# Stepwise changes to a minibinder against CcmA

The target was the cell shape determination protein CcmA from Candidatus Uhrbacteria.

Target sequence: MSFKGKGGQGETIIAEGVKVEGNFTSDGNVLIDGAVSGSVAASGDVTIGERAMIDADLSANNAIISGEVKGNVRIGERLELTSSARVKGDVEAQTILMAPGCRLNGKVTMPDGVLAIETPKHNKGSIVA

Starting binder: SLSDRPKIPYKFELPNATLVFEIPKGAKLEEINKIPKKLEGEITAEVFKEARRLIKEEIKKLQ

Modelled complex:
Amino acid sequence: MSFKGKGGQGETIIAEGVKVEGNFTSDGNVLIDGAVSGSVAASGDVTIGERAMIDADLSANNAIISGEVKGNVRIGERLELTSSARVKGDVEAQTILMAPGCRLNGKVTMPDGVLAIETPKHNKGSIVA
Amino acid sequence: SLSDRPKIPYKFELPNATLVFEIPKGAKLEEINKIPKKLEGEITAEVFKEARRLIKEEIKKLQ
């Protein structure tokens, strides 16, 4: 199941100055530079720009967050928080990349897709070392 | 400040969504990204695209 790169996807841009209240859904990739409250659900990748203000639960396959998110973030694969990212809420993603300077205030869960028989719960919280 | 300019309010009913925006008098088409706009309801990419089209049309009518 190969996903399209950037070209040819239903790319949607919610520009600065746009405010969405309610449920925003997309079956493609989304770039958000405006404001959203309620929920955001994309089947593809979501990019939250530096000026974006999201007061919503966010779900996507992959995400890059550079702006403000107040709400829970559920990402199917990779989540990247850039240095300007501010997230207040719980985060769930398989892989999380956090750049220096980002702020995340909430629980972080990386679902275990494999039952680990060696259960090396060595030292929890290794994602923030 | 632009906050002192009279603003013309608009409200459009879209499928499963409501579009509300205010166009300051004298606004030009190139200022569309500065027009405050709100979408409420079930917002898809198609709804967002239609909203932008409607705002552009109303700006043109005021030109």

All structures and outcomes below were predicted by a model, and none was measured in the laboratory.

## Step 1: E42I

Binder E42, in a loop, lay against target N23 and formed a hydrogen bond with it. With isoleucine there, predicted affinity decreased sharply, and the model could not place the binder reliably. Isoleucine's side chain cannot hydrogen-bond to an asparagine, and its branching near the backbone may also have strained the loop.

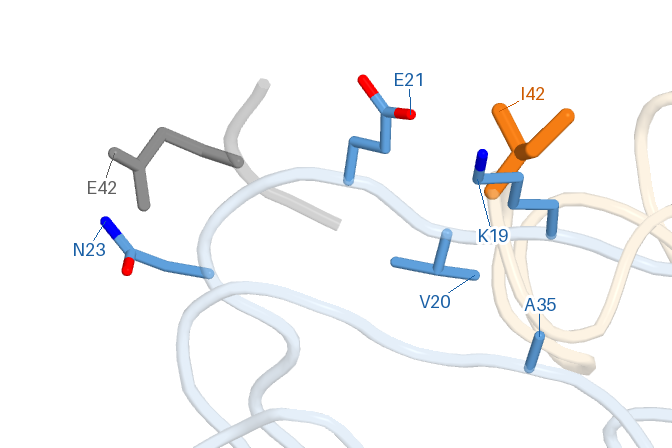
E42I overlaid on the earlier pose near target E21 and N23, with the old side chain gray, the new one orange and target residues blue. Throughout, dashed lines are the polar contacts of just the one model drawn; the description keeps to bonds found in a majority of the models.

## Step 2: E40V

E40, on the binder's third strand, rested against target E21, bringing like charges together. The valine variant ranked far worse and had no dependable binding position. Removing a repulsion might have been expected to help, but a branched hydrocarbon may have been a poor neighbor for the target's carboxylate.

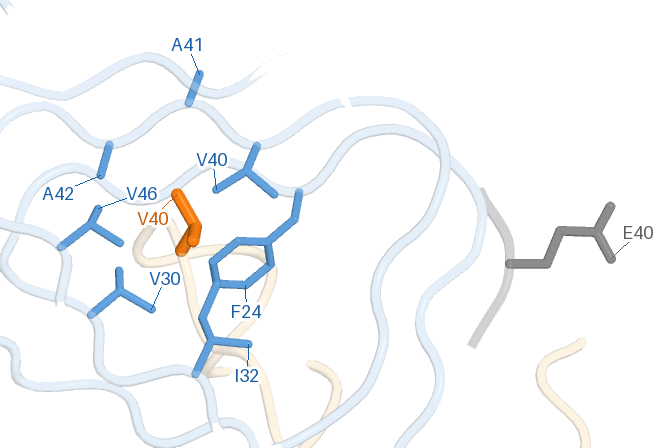
E40V superposed on the earlier pose, with target residues including F24, V30 and I32.

## Step 3: K37M

On the same strand, binder K37 made backbone hydrogen bonds to target G17 and K19 and leaned on V18. Methionine made the design less likely to bind, by the model, and left its placement uncertain. It could in principle have kept both the backbone bonds and the nonpolar contact, so the contacts did not explain the loss.

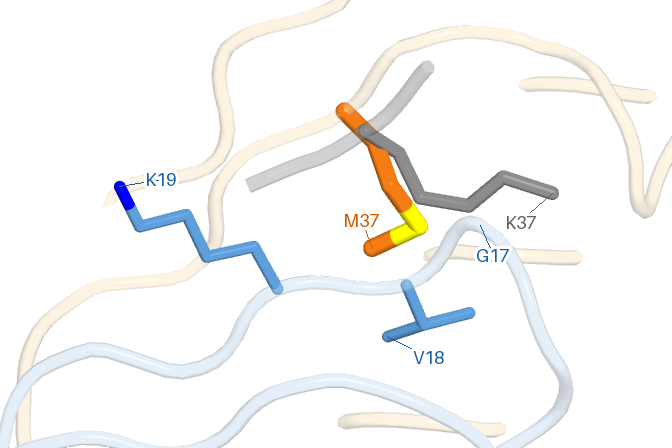
K37M laid onto the earlier pose, beside target G17, V18 and K19.

## Step 4: F48L

F48 reached from the binder's first helix to target I13, I14 and V18. Predicted affinity decreased with leucine, and no convincing complex emerged. Although also hydrophobic, leucine probably covered this patch less fully than the broad aromatic ring.

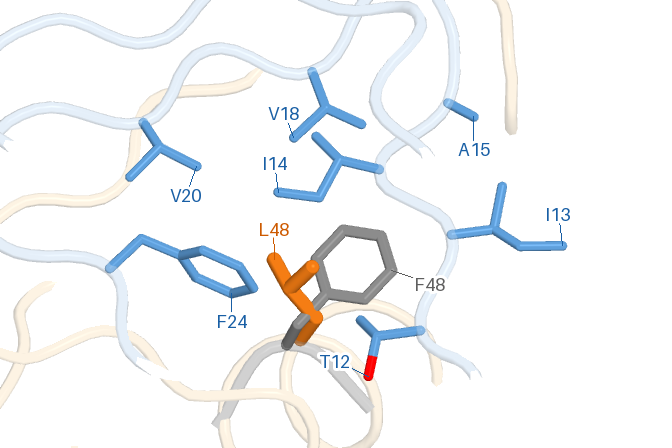
F48L overlaid on the earlier pose, with target residues including I13, I14 and V18.

## Step 5: E40Q

Here binder E40, next to target E21, became glutamine, which is similar in size but uncharged. The ranking was essentially unchanged, and the starting binder remained the working design. Q40 made no lasting contact with the target, and the binder shifted position. Neutralizing the charge was apparently not enough by itself.

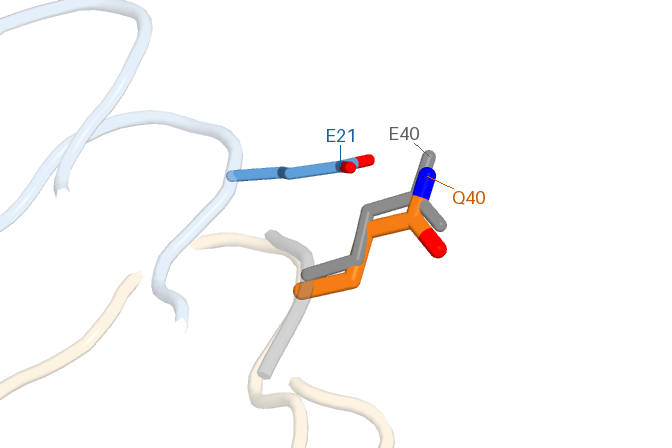
E40Q shown with target E21.

## Step 6: E40A/E42V

This step replaced the binder glutamates that touched target E21 and N23, respectively, with small nonpolar residues. By the model, the variant was much less likely to bind, and its position was unresolved. Valine may have repeated the problem of isoleucine at 42, though alanine's share of the loss could not be separated.

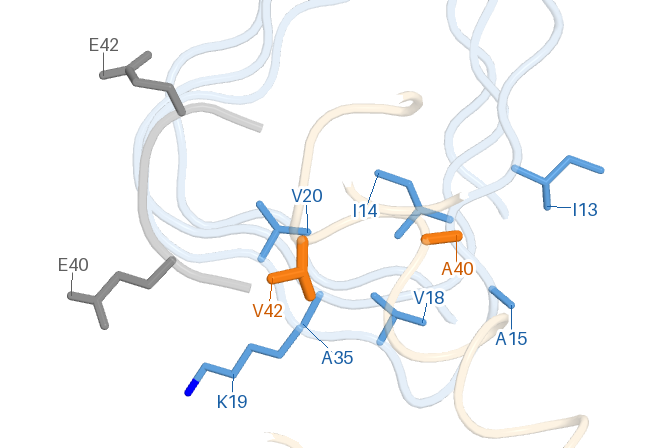
E40A/E42V superposed on the earlier pose, with target residues including V18, K19 and V20.

## Step 7: K37Y/F48Q

Binder K37 had bonded to the backbone of target G17 and K19 and touched V18, while F48 had covered I13, I14 and V18. Predicted affinity increased, and the variant became the working design.

Y37 kept the backbone bonds and the contact with V18. Q48 traded the ring's hydrophobic contacts for a hydrogen bond to the backbone of target I13, and binder P36 now settled against target G17. Tyrosine may have steadied this end of the strand, but this step alone could not assign credit to either change.

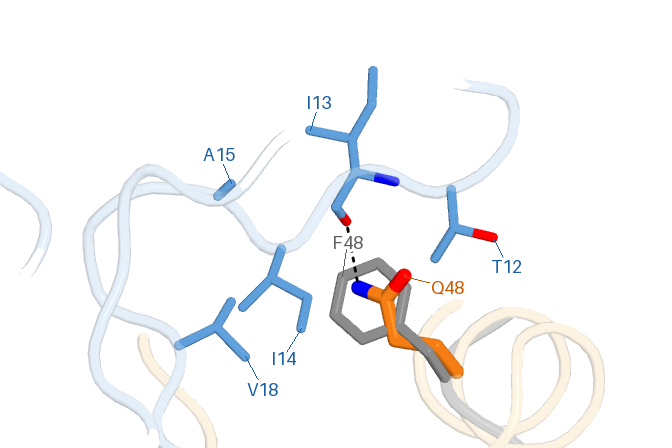
F48Q with target T12, I13, I14, A15 and V18.

## Step 8: V20K/E40S

The binder's V20, on its second strand, had no persistent target contact, and its E40 still sat beside target E21. The pair ranked better and was carried forward.

Binder K20 also stayed clear of the target, while S40 only grazed E21. A small polar residue plausibly relieved both repulsion and crowding, whereas the glutamine of step 5 had removed only the charge. An indirect contribution from K20 remained possible.

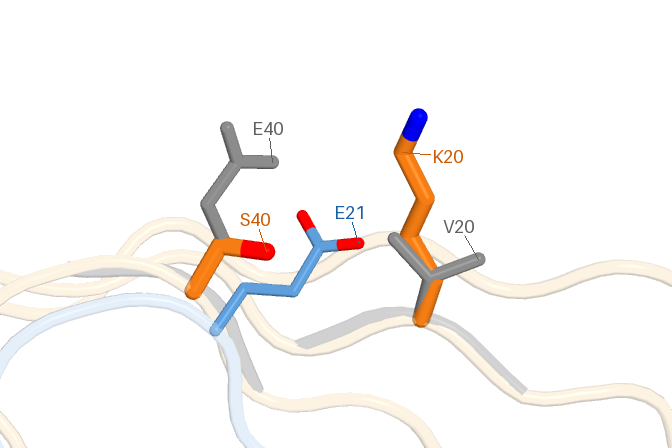
V20K/E40S with target E21, the old binder laid onto the new pose.

## Step 9: I43V/T44I

In the binder's loop, I43 nestled against target V20 and F24 and made backbone hydrogen bonds to N23 and T25. Its neighbor T44 brushed F24 and T25. The variant ranked worse than the working design.

V43 kept the same partners, and I44 faintly touched only T25. The shorter valine may have filled the space by V20 and F24 less snugly, although the loss of threonine's hydroxyl could also have mattered.

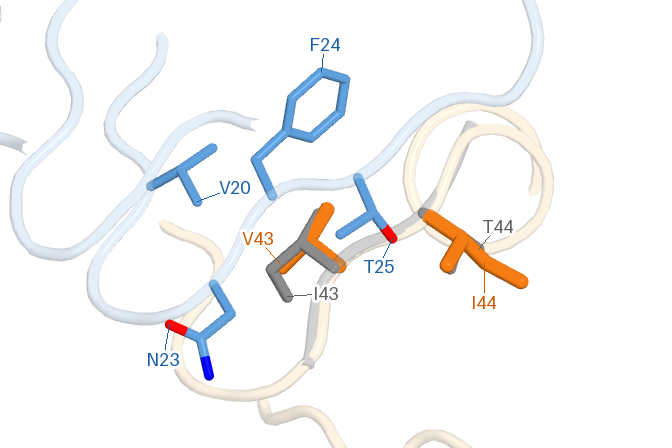
I43V/T44I alongside target V20, N23, F24 and T25.

## Step 10: K38E/R52K

Binder K38 lay against target K19 and E21 and formed a salt bridge with E21, while R52, in the first helix, had no stable target contact. A large decrease in predicted affinity followed.

E38 still touched K19 but now put a negative charge near E21, and the binder moved on the target. K52 made no regular contact. Turning an attraction into a repulsion was the likeliest cause, though it was not tested alone.

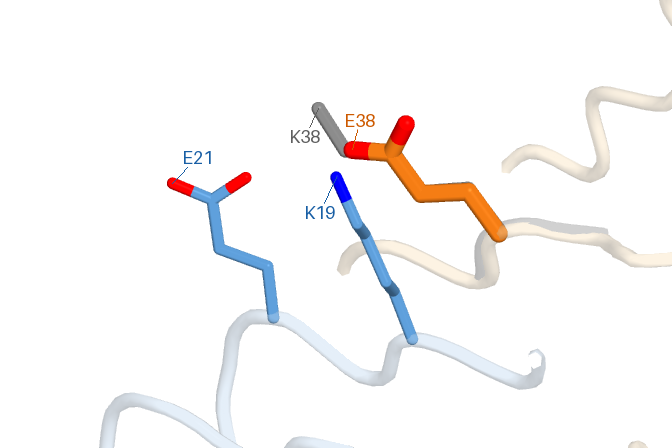
K38E next to target K19 and E21.

## Step 11: S40N/A45V

Both binder positions made only glancing contact, S40 with target E21 and A45, in the first helix, with T12 and T25. Enlarging them left the design far less likely to bind, by the model.

N40 gained a hydrogen bond to E21, and V45 pressed against target T12 and S26, but the binder's placement changed. The extra bulk may have pushed it out of a better fit, so that the new contacts cost more than they gave.

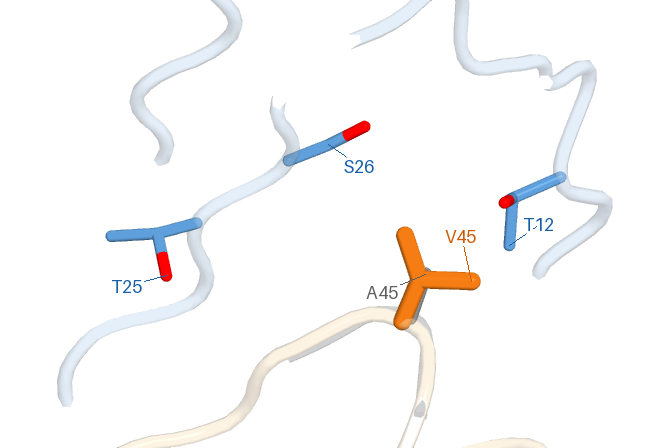
A45V with target T12, T25 and S26.

## Step 12: E42Y/K49L

Binder E42 was hydrogen-bonded to target N23, whereas K49, in the first helix, made no sustained target contact. This combination ranked far worse, with no trustworthy model of the complex. Tyrosine can form hydrogen bonds, but its long, rigid side chain may not have reproduced glutamate's geometry. L49 could also have affected the helix.

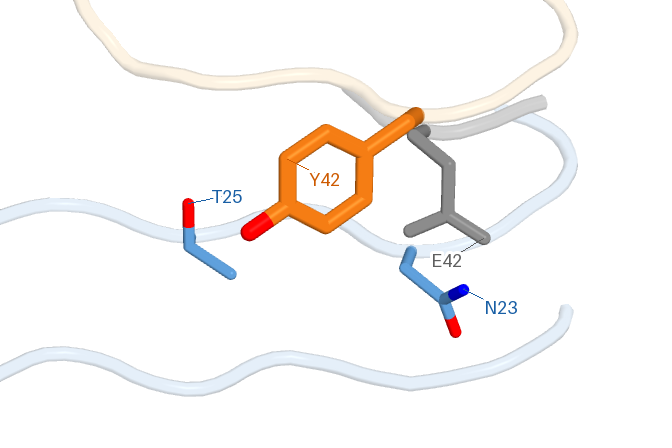
E42Y beside target N23 and T25.

## Step 13: L39M/I43Q

Binder L39 made backbone hydrogen bonds with target K19 and E21. I43 did so with N23 and T25, while its side chain met V20 and F24. Predicted affinity decreased greatly, and the model settled on no clear arrangement. A polar glutamine probably suited that hydrophobic spot poorly, and methionine may have altered the packing around the strand.

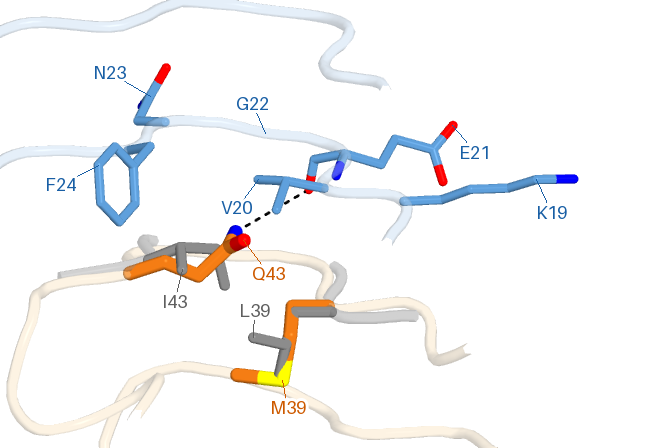
L39M/I43Q with the target segment from K19 to F24.

## Step 14: Y37M/R52K

Binder Y37 rested on target V18 and bonded to the backbone of G17 and K19, while R52 had no consistent target partner. By the model, binding became much less likely, and the binder's location was uncertain. Methionine at 37 had also fared poorly in step 3, which pointed toward the loss of tyrosine. However, R52K had been part of the large drop in step 10, so it could not be assumed harmless.

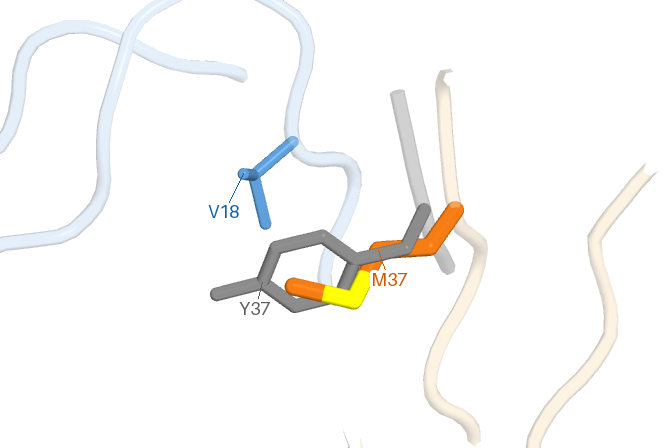
Y37M near target V18.

## Step 15: Q48F

Binder Q48, hydrogen-bonded to the backbone of target I13, was returned to the original phenylalanine. Predicted affinity increased, and this became the working design.

F48 now contacted target T12, I14, V20 and F24. Covering this largely hydrophobic surface was probably worth more than glutamine's hydrogen bond. Because this change was made alone, it also suggested that the gain in step 7 had come from Y37, with Q48 merely tolerated.

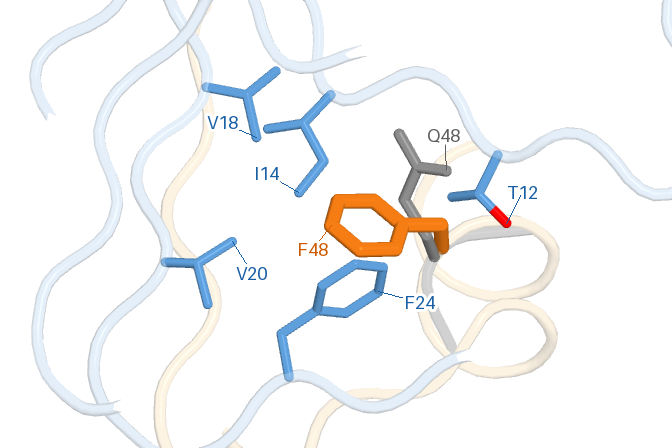
Q48F with target T12, I14, V18, V20 and F24, the old binder laid onto the new pose.

## Step 16: Y37F/K38S

Binder Y37 touched target V18 and bonded to G17 and K19 through its backbone, while K38 lay along K19 and paired with the charge of E21. The variant ranked far worse and could not be positioned with confidence. Serine could not supply the salt bridge, which fitted step 10. Phenylalanine kept the ring at 37, but the cost of losing the hydroxyl remained unknown.

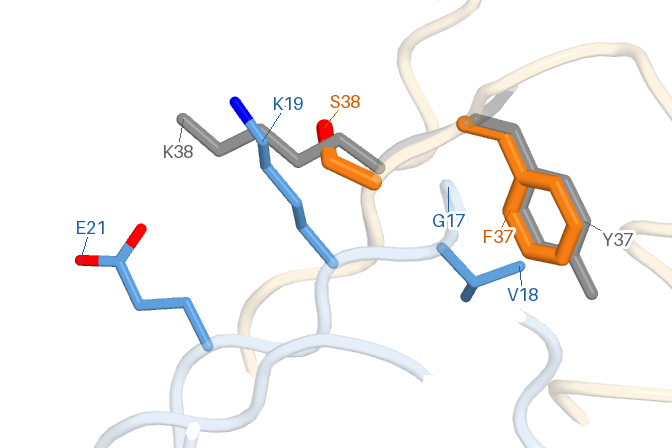
Y37F/K38S with target G17, V18, K19 and E21.

## Step 17: P36Q/Y37K

Binder P36, in the loop before the third strand, sat against target G17, and Y37 lay on V18 with its backbone bonded to G17 and K19. Predicted affinity decreased steeply, and no reliable binding mode was found. Lysine had made those same contacts in the starting binder, so it was compatible with the site. Giving up both the tyrosine ring and proline's rigidity may have loosened this end of the interface.

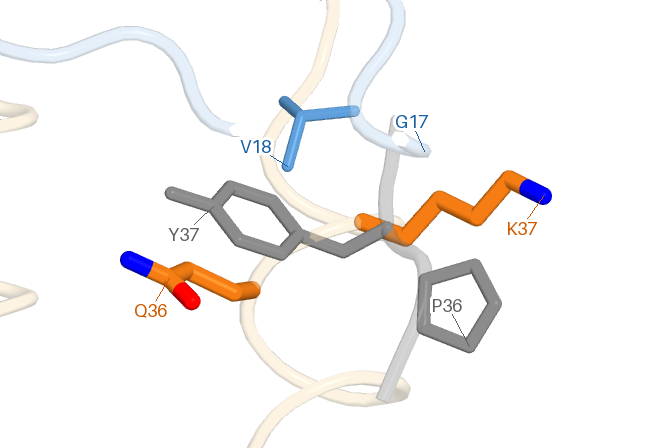
P36Q/Y37K near target G17 and V18.

## Step 18: E42L/E46K

Binder E42 touched and hydrogen-bonded to target N23, while E46, in the first helix, had no enduring target contact. The model judged the variant less likely to bind.

L42 still lay against N23 but lost the hydrogen bond, and K46 did not engage the target. Together with the other replacements at 42, this suggested that N23 needed a well-placed polar partner, although the charge reversal at 46 may have contributed.

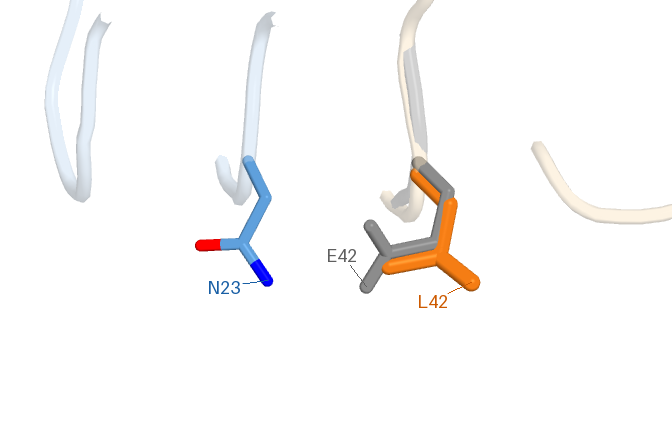
E42L against target N23.

## Step 19: I43Y

Binder I43 fitted against target V20 and F24, with backbone hydrogen bonds to N23 and T25. Tyrosine ranked far worse, and the complex was no longer well defined. The ring was probably too large for the space and may have disrupted the backbone pairing. Smaller and more polar replacements had also ranked lower in paired changes, suggesting a close fit for isoleucine.

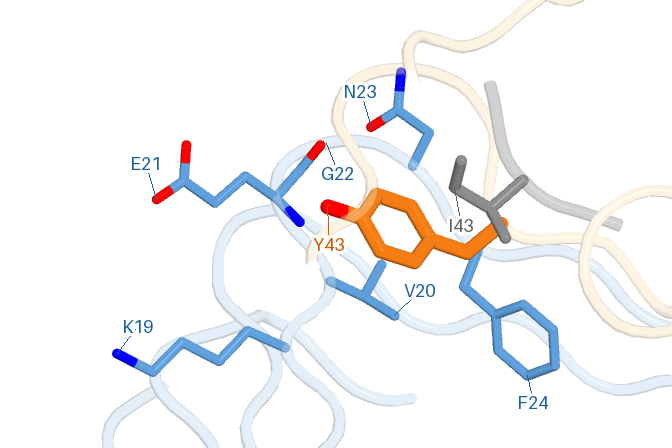
I43Y overlaid on the earlier pose, with target residues K19 through F24.

## The resulting design

The best design was the one from step 15, which differed from the start by V20K/K37Y/E40S. It ranked far better than the starting binder, and its interface was predicted with confidence.

Final binder: SLSDRPKIPYKFELPNATLKFEIPKGAKLEEINKIPYKLSGEITAEVFKEARRLIKEEIKKLQ

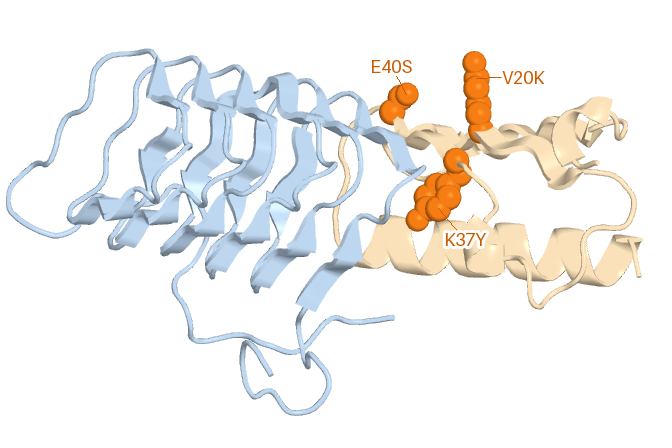
The whole final complex, with the target pale blue, the binder pale orange and the side chains that differ from the start as orange spheres.

## What the predictions favor for CcmA

The predictions favor a binder that runs alongside the target from G17 to T25, held by backbone hydrogen bonds from binder positions 37, 39, 41 and 43. The preferred residues at one end are proline at 36, against target G17, and tyrosine at 37, against V18. Leucine at 39 and glycine at 41 continue the pairing, though neither was varied alone.

The target's hydrophobic patch appears to suit isoleucine at binder 43, meeting V20 and F24, and phenylalanine at 48, covering T12, I14, V20 and F24. Among the polar sites, the model favors lysine at 38 for a salt bridge to target E21, a small polar residue such as serine at 40, and glutamate at 42 for a hydrogen bond to target N23.

The predictions argue against methionine at 37, an acidic residue at 38, valine at 40, hydrophobic or aromatic residues at 42, a bulky ring or polar group at 43, and leucine at 48. They also disfavor enlarging 40 and 45 together, even when that adds contacts. Preferences drawn only from paired changes are the least certain.